Fitting a minibinder to a 2OG-Fe(II) oxygenase

How do you grip a surface with so few large side chains to hold? Our target is a 2OG-Fe(II) oxygenase from Pseudomonadota, and the site is a largely helical face rich in alanine, glycine and serine, with some larger hydrophobic residues and charges at its edges. The effects we discuss, like the structures, are computed, and real binding may differ.

The target sequence: MSTPAPHVVPLFATPFGVVSLPEAQTLNPALAALFAERATAQWRDPLAPQGALTFRSRADLSDWPEEPVRQAISGILAGVGSVAASINDLGAEQFAALRMQARAWFTIVRSDGCVPPASYPNTSWLAVYCVTAPAPAKARFDSGVLRMHESRPGPMFQDATHSGIRVPYRPGHYAWRPVPGQMAVFPAAITHEIAMVRAAGALVIVTARVRFVASDHQAWMPPW

The starting 64-residue minibinder: SPLSFEISGATKDDDEFGGRLLKVLKFKTPDSKFAKAMKKIFSEFFKDDYEFRVRGNRLYILRR

In silico complex, binder last:
């Protein structure tokens, strides 16, 4: 008889969900066309770094009246809700007393462009929805991937077993390759970036910061 | 989690709603409590942009 297996659990687990938007085939071409039209100074986030390779819009996308945007936002918020609900034990009455708040923007990342590391500690959830993916890179590069970085310090020494550590215990970072019609949903305080696009075409994404607030406590929530 | 739900597309139920169905949220529990709670949250956020209907453990999101 073998020794009984130990009871091993992942403490401080980071939730990470991938959610598909069912209507993506009709939605994404409309979004891509609209975002290409509005990749101009009028719609640019004034605080974003200026450059030719990455366009970041103002963070008011959830307020846009255009039907493709309204559909995208509804799907993204449903996706965030699905991930949040999977890890939460609130009762129905407590859940019904909440409101969602969101800020969203689109980003176009051209070849050789990237999105530098960011985190949003005043926000519970981040969603990154892929509208358009660049051509596949032929090399083993992390072209246009979403990288999420572990916030805990890593060890100075990695012993001989390190390369065998598996998910969910593997330390360091996780990379997710955007797929049109899918979103990644994860805690917004996690430091994340878009690796340089090393292929033809552009990465077009919608990013949403989402938080749940009590309907009677809005004055106590921090600004965005 | 009792809040847990899946998101599915319109193609399965679209004829029932005259082609207006965008997505369906299906909750794990057999009752309608969480579907109704999510309807309240989405109605507040989206106001008049969409119509929401609850049937059993499902929330239907409809184009107006």

Each variant mutates the binder and is compared with the baseline, the best design up to that point.

We begin with valine in place of Leu22, glutamine in place of Ile41, arginine in place of Glu44 and tyrosine in place of Phe46. Computed binding drops sharply, leaving no reliable bound structure. In the baseline, Ile41 and Phe46 cover hydrophobic target residues, including Phe95 and Leu77, while Glu44 pairs with the target's Arg99. Added polarity and charge repulsion are both plausible causes.

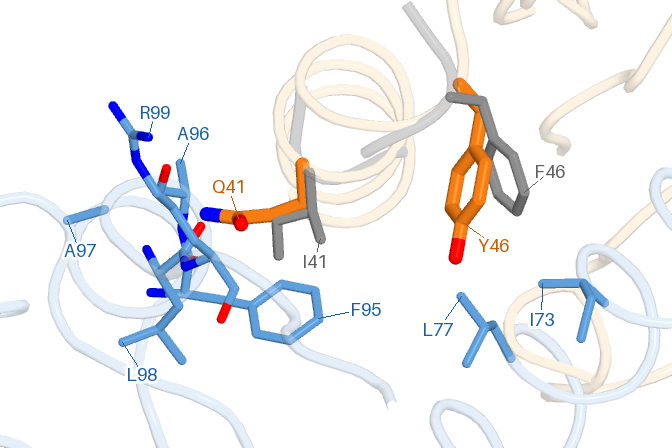
Glutamine 41 and tyrosine 46 overlaid on the baseline pose near target Ile73, Leu77 and Phe95, with old side chains gray, new ones orange and target residues blue. The close-ups each come from a single predicted structure, whose polar contacts are dashed; the text goes by what most predictions agree on, which may be fewer bonds.

Next come asparagine in place of Phe5 and aspartate in place of Phe34, for a large predicted loss. The complex becomes uncertain. The original rings lie over the target's Gly81 and Ala85, and Gly91 and Ala92, respectively, flat patches that short polar groups would probably cover poorly.

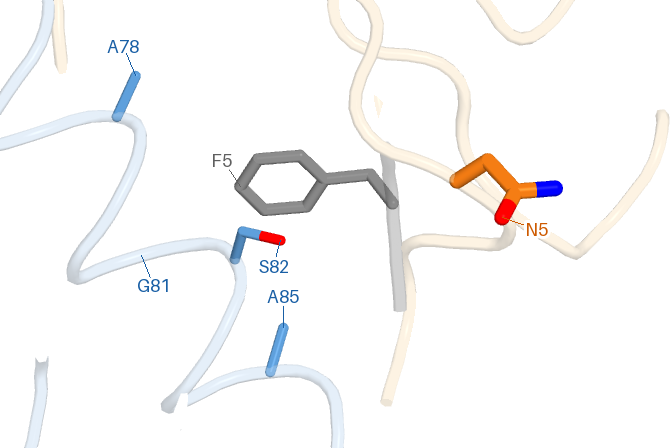
Asparagine 5 overlaid on the baseline pose by target Gly81, Ser82 and Ala85.

Glycine in place of Ser1, methionine in place of Ser8, tyrosine in place of Ala37 and alanine in place of Glu44 are together predicted to weaken binding greatly. No dependable pose emerges. Tyrosine may crowd the target's Phe95 and Ala96, and alanine cannot keep the salt bridge to its Arg99, but we cannot apportion blame.

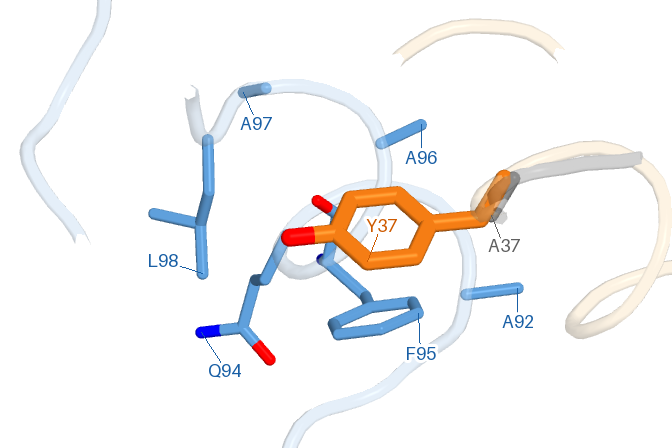
Tyrosine 37 overlaid on the baseline pose near target Phe95 and Ala96.

With asparagine in place of Ser1 and valine in place of Phe46, predicted affinity decreases steeply. Ser1 donates hydrogen bonds to the target's backbone, and Phe46 reaches its Ile73, Ser74 and Leu77. Valine may be too short, though the resulting pose is too doubtful to tell.

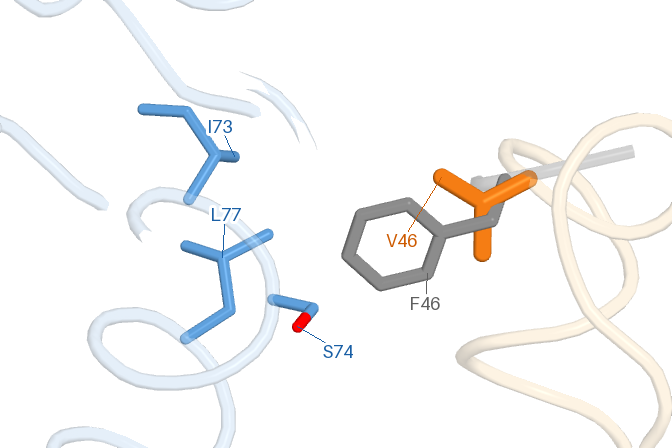
Valine 46 overlaid on the baseline pose by target Ile73, Ser74 and Leu77.

Arginine in place of Glu44, with leucine in place of Phe46, is predicted to be severely damaging. Again the binder has no trustworthy placement. Arginine would face the like-charged Arg99 of the target, and leucine lacks the ring's broad face; either could matter.

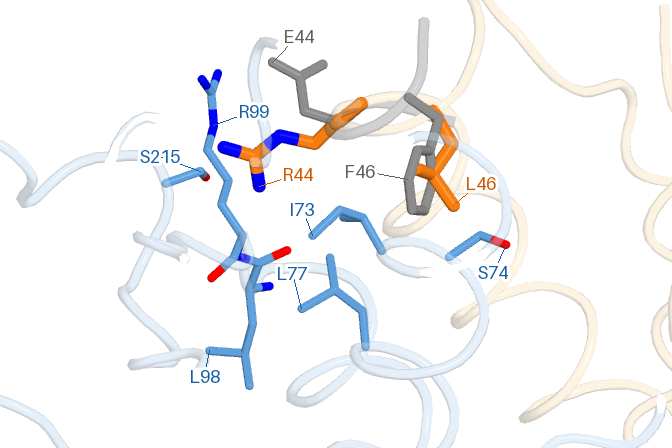
Arginine 44 and leucine 46 overlaid on the baseline pose near target Arg99, Ile73 and Leu77.

Now take glutamate in place of Lys33 and lysine in place of Asp49. Computed binding goes far down, with no credible pose. Lys33 only grazes the target, whereas Asp49 forms a salt bridge with its Arg70, so that reversal is the likelier suspect.

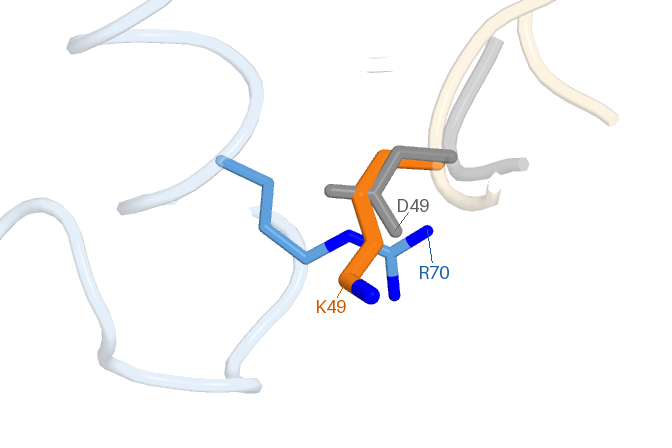
Lysine 49 overlaid on the baseline pose beside target Arg70.

Tryptophan in place of Ala37, alone, brings a large predicted loss. Alanine's methyl group, on the binder's helix, fits against the target's Phe95 and Ala96. With tryptophan the docking is unreliable, suggesting too little room for an indole.

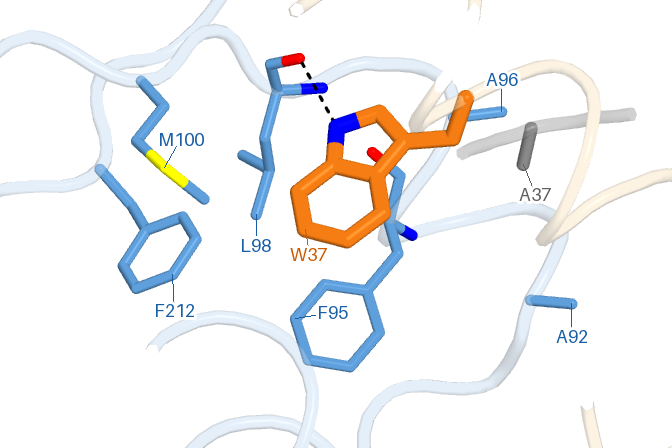
Tryptophan 37 with target Ala92, Phe95 and Ala96.

Valine in place of Phe42 is predicted to weaken binding. The ring spans the target's Leu77, Ala78 and Met100, while valine just brushes Met100, and the binder's Glu44 also loses its salt bridge. This part of the helix seems to need a long hydrophobic reach.

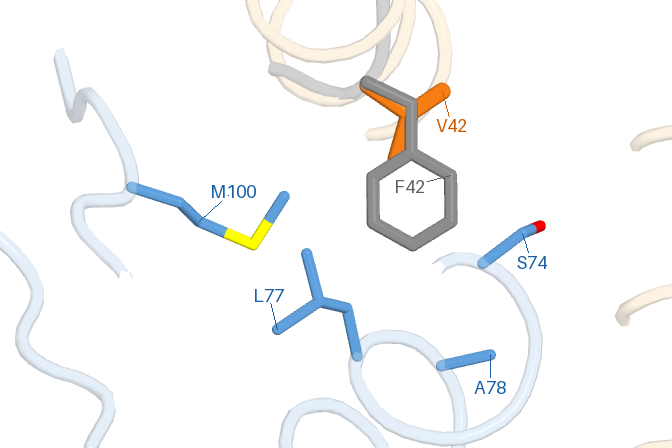
Valine 42 with target Leu77, Ala78 and Met100.

For valine in place of Pro2 and phenylalanine in place of Leu22, predicted affinity decreases drastically. Pro2 hardly meets the target, and Leu22 rests against its Gln71. Those modest contacts do not explain why the pose becomes uncertain.

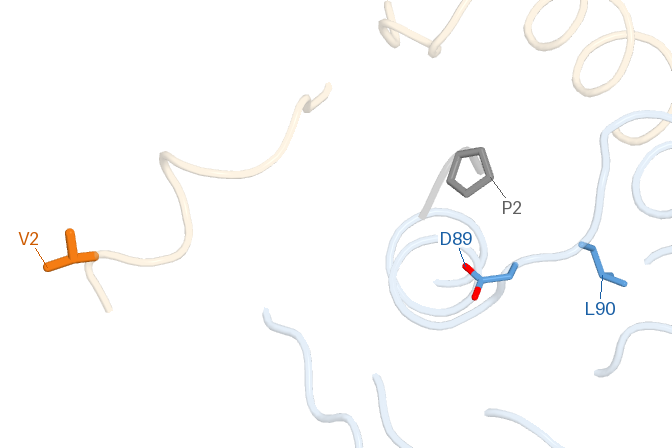
Valine 2 overlaid on the baseline pose near target Asp89 and Leu90.

With glutamine in place of Pro2 and aspartate in place of Arg63, computed binding goes down. Glutamine stays peripheral, but aspartate puts a negative charge near the target's Glu67, where arginine had a salt bridge. Repulsion may contribute, and the binder's Ile7 and Leu22 also lose contacts.

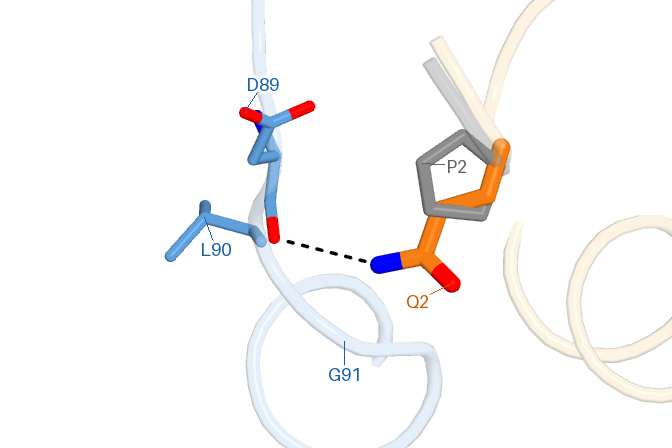
Glutamine 2 beside target Asp89, Leu90 and Gly91.

Threonine in place of Ser1 and leucine in place of Ala37 give a heavy predicted loss. No convincing complex forms. Leucine adds bulk against the target's Phe95 and Ala96, though threonine might also disturb the hydrogen bonds at the binder's tip.

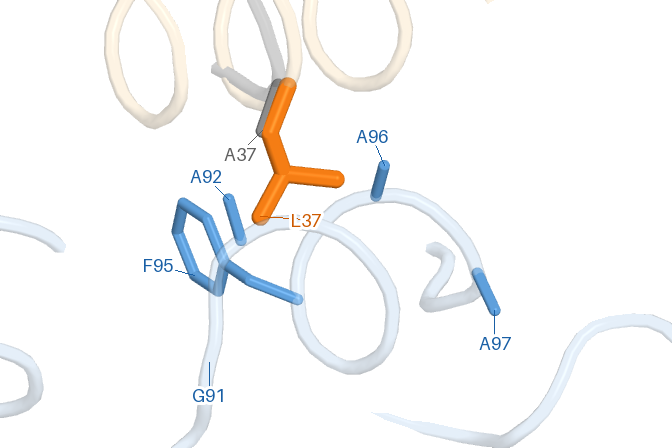
Leucine 37 overlaid on the baseline pose by target Phe95 and Ala96.

Tyrosine in place of Lys23 is predicted to strengthen binding. This strand position gives up a salt bridge to the target's Glu23 and a hydrogen bond to its Ser74. Instead, the ring lies against Leu21, Pro22, Ser74 and Gly75, and tyrosine hydrogen-bonds to the backbone of Gln71. That broader fit apparently outweighs the lost ion pair, even with the binder's Glu44 bridge lapsing too. This becomes the baseline.

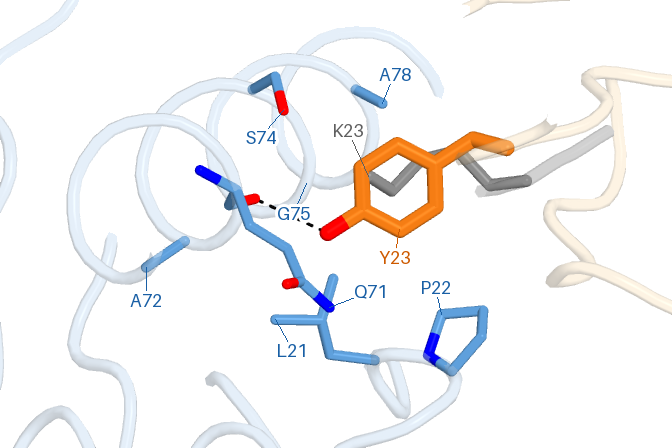
Tyrosine 23 among target Leu21, Pro22, Gln71, Ser74 and Gly75.

With proline in place of Ala10 and glutamate in place of Asp49, predicted affinity increases. Proline settles against the target's Glu23, which alanine scarcely reached. The longer acid keeps the salt bridge to Arg70 and also lies along that side chain. On the binder, Glu44 regains its bridge while Tyr50 sheds some contacts. Either mutation could be responsible, and both carry forward.

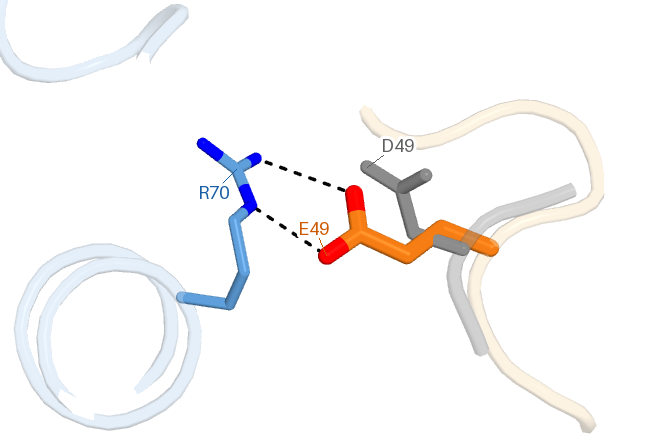
Glutamate 49 beside target Arg70.

Tyrosine in place of Phe45 is predicted to be tolerated, with essentially no change. The ring still covers the target's Leu77, Met100 and Ala102, losing Gln101, and the hydroxyl finds no evident partner. The baseline stands.

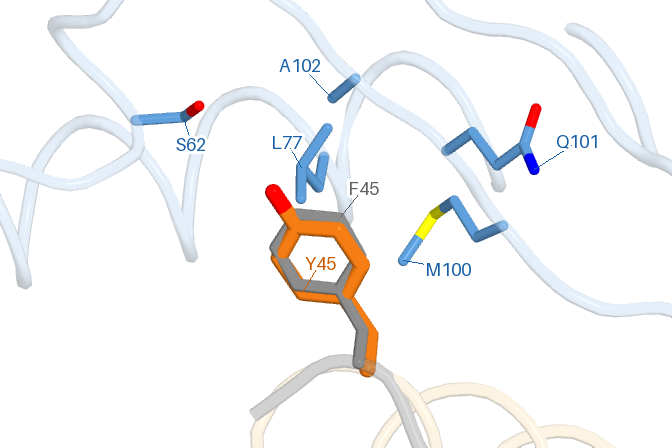
Tyrosine 45 near target Leu77, Met100 and Ala102.

Leucine in place of Ala37, now by itself, is predicted to weaken binding. It adds contact with the target's Ala92, but the binder's Lys40 no longer rests on Ala96. As with the larger rings, we can infer that bulk here disturbs a close fit.

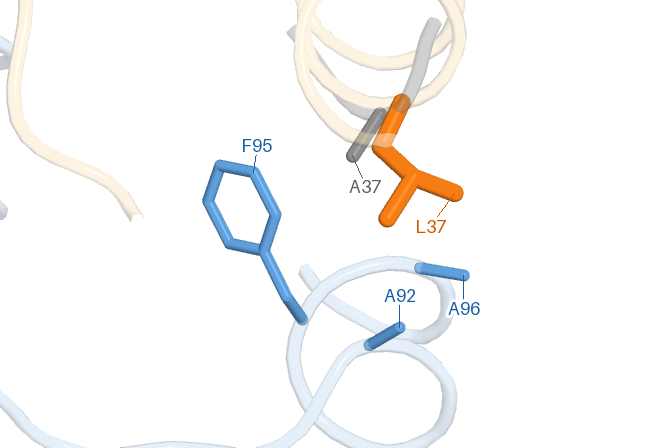
Leucine 37 against target Ala92, Phe95 and Ala96.

Consider tyrosine in place of Phe5, valine in place of Glu6, phenylalanine in place of Met38 and tyrosine in place of Phe45. Computed binding goes up. Tyr5 adds a hydrogen bond to the backbone of the target's Ala78. Phe38 keeps methionine's contact with Phe95 and extends over Gly81 and Ala85. Val6 makes no lasting contact, and Tyr45 was neutral alone, so positions 5 and 38 are the likelier sources, though neither is isolated. All four enter the baseline.

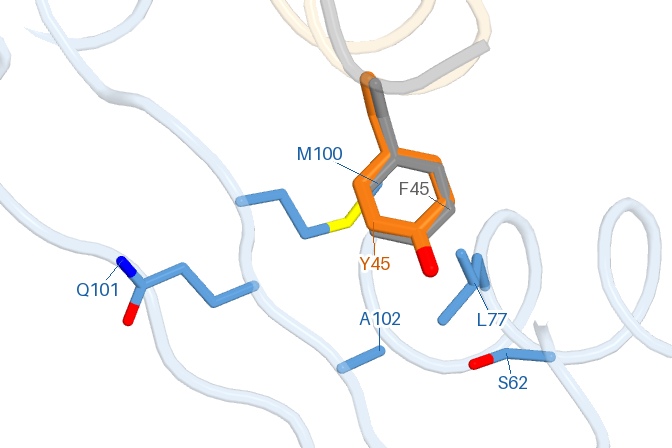
Tyrosine 45 with target Leu77, Met100, Gln101 and Ala102.

Alanine in place of Ser1, with histidine in place of Tyr45, gives a predicted loss. Ser1 has no stable contact in this baseline, and alanine only skims the target. Histidine gains a hydrogen bond to the backbone of the target's Met100 but lets go of Gln101 and Ala102, perhaps a poor exchange for the larger ring.

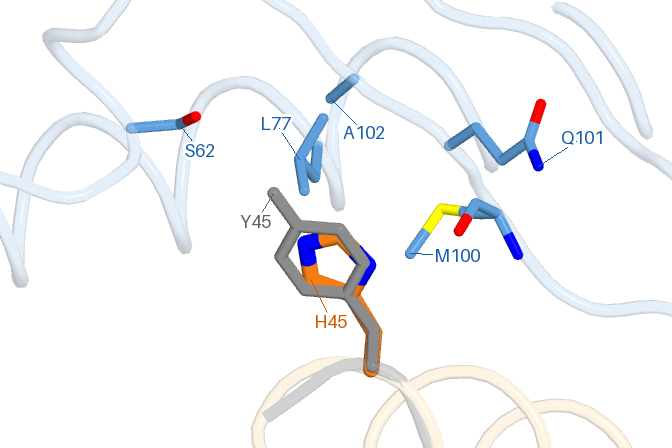
Histidine 45 near target Leu77, Met100 and Ala102.

Methionine in place of Leu3 leaves predicted affinity about level. It reaches beyond the target's Ala85 to Asn88, Leu90 and Phe95, but the binder's Ser4 and Leu25 lose contacts, possibly offsetting this. We keep leucine.

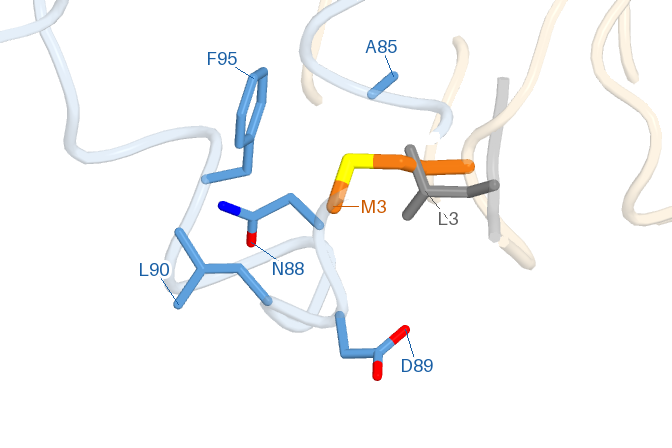
Methionine 3 among target Ala85, Asn88, Leu90 and Phe95.

The best design overall therefore carries Tyr5, Val6, Pro10, Tyr23, Phe38, Tyr45 and Glu49. It has a confidently modelled interface and a large predicted gain over the start.

Its sequence: SPLSYVISGPTKDDDEFGGRLLYVLKFKTPDSKFAKAFKKIFSEYFKDEYEFRVRGNRLYILRR

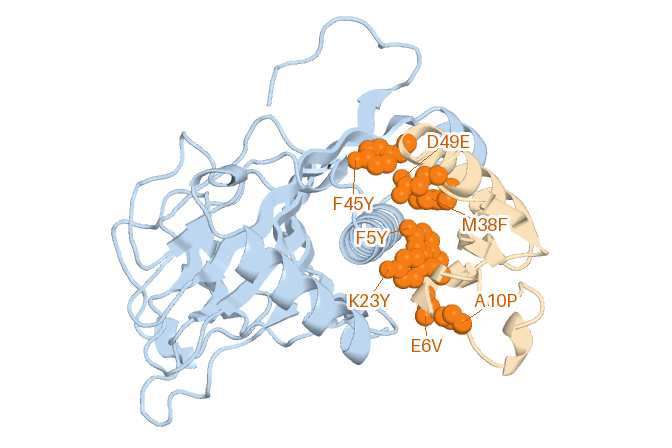
The final complex, target pale blue and binder pale orange, with side chains that differ from the start as orange spheres.

So what does this target want? The predictions favor broad rings over its small helical residues, at binder positions 5, 23, 34 and 38, with tyrosines at 5 and 23 also bonding to its backbone. They favor a hydrophobic cluster of Ile41, Phe42, Phe46 and phenylalanine or tyrosine at 45 around the target's Leu77, Phe95 and Met100. At the rim, they favor an acid at 49 facing the target's Arg70 and arginine at 63 facing its Glu67, although much of this support comes from combined mutations. They argue against reversing those charges or that of Glu44, shrinking the central rings, or enlarging Ala37.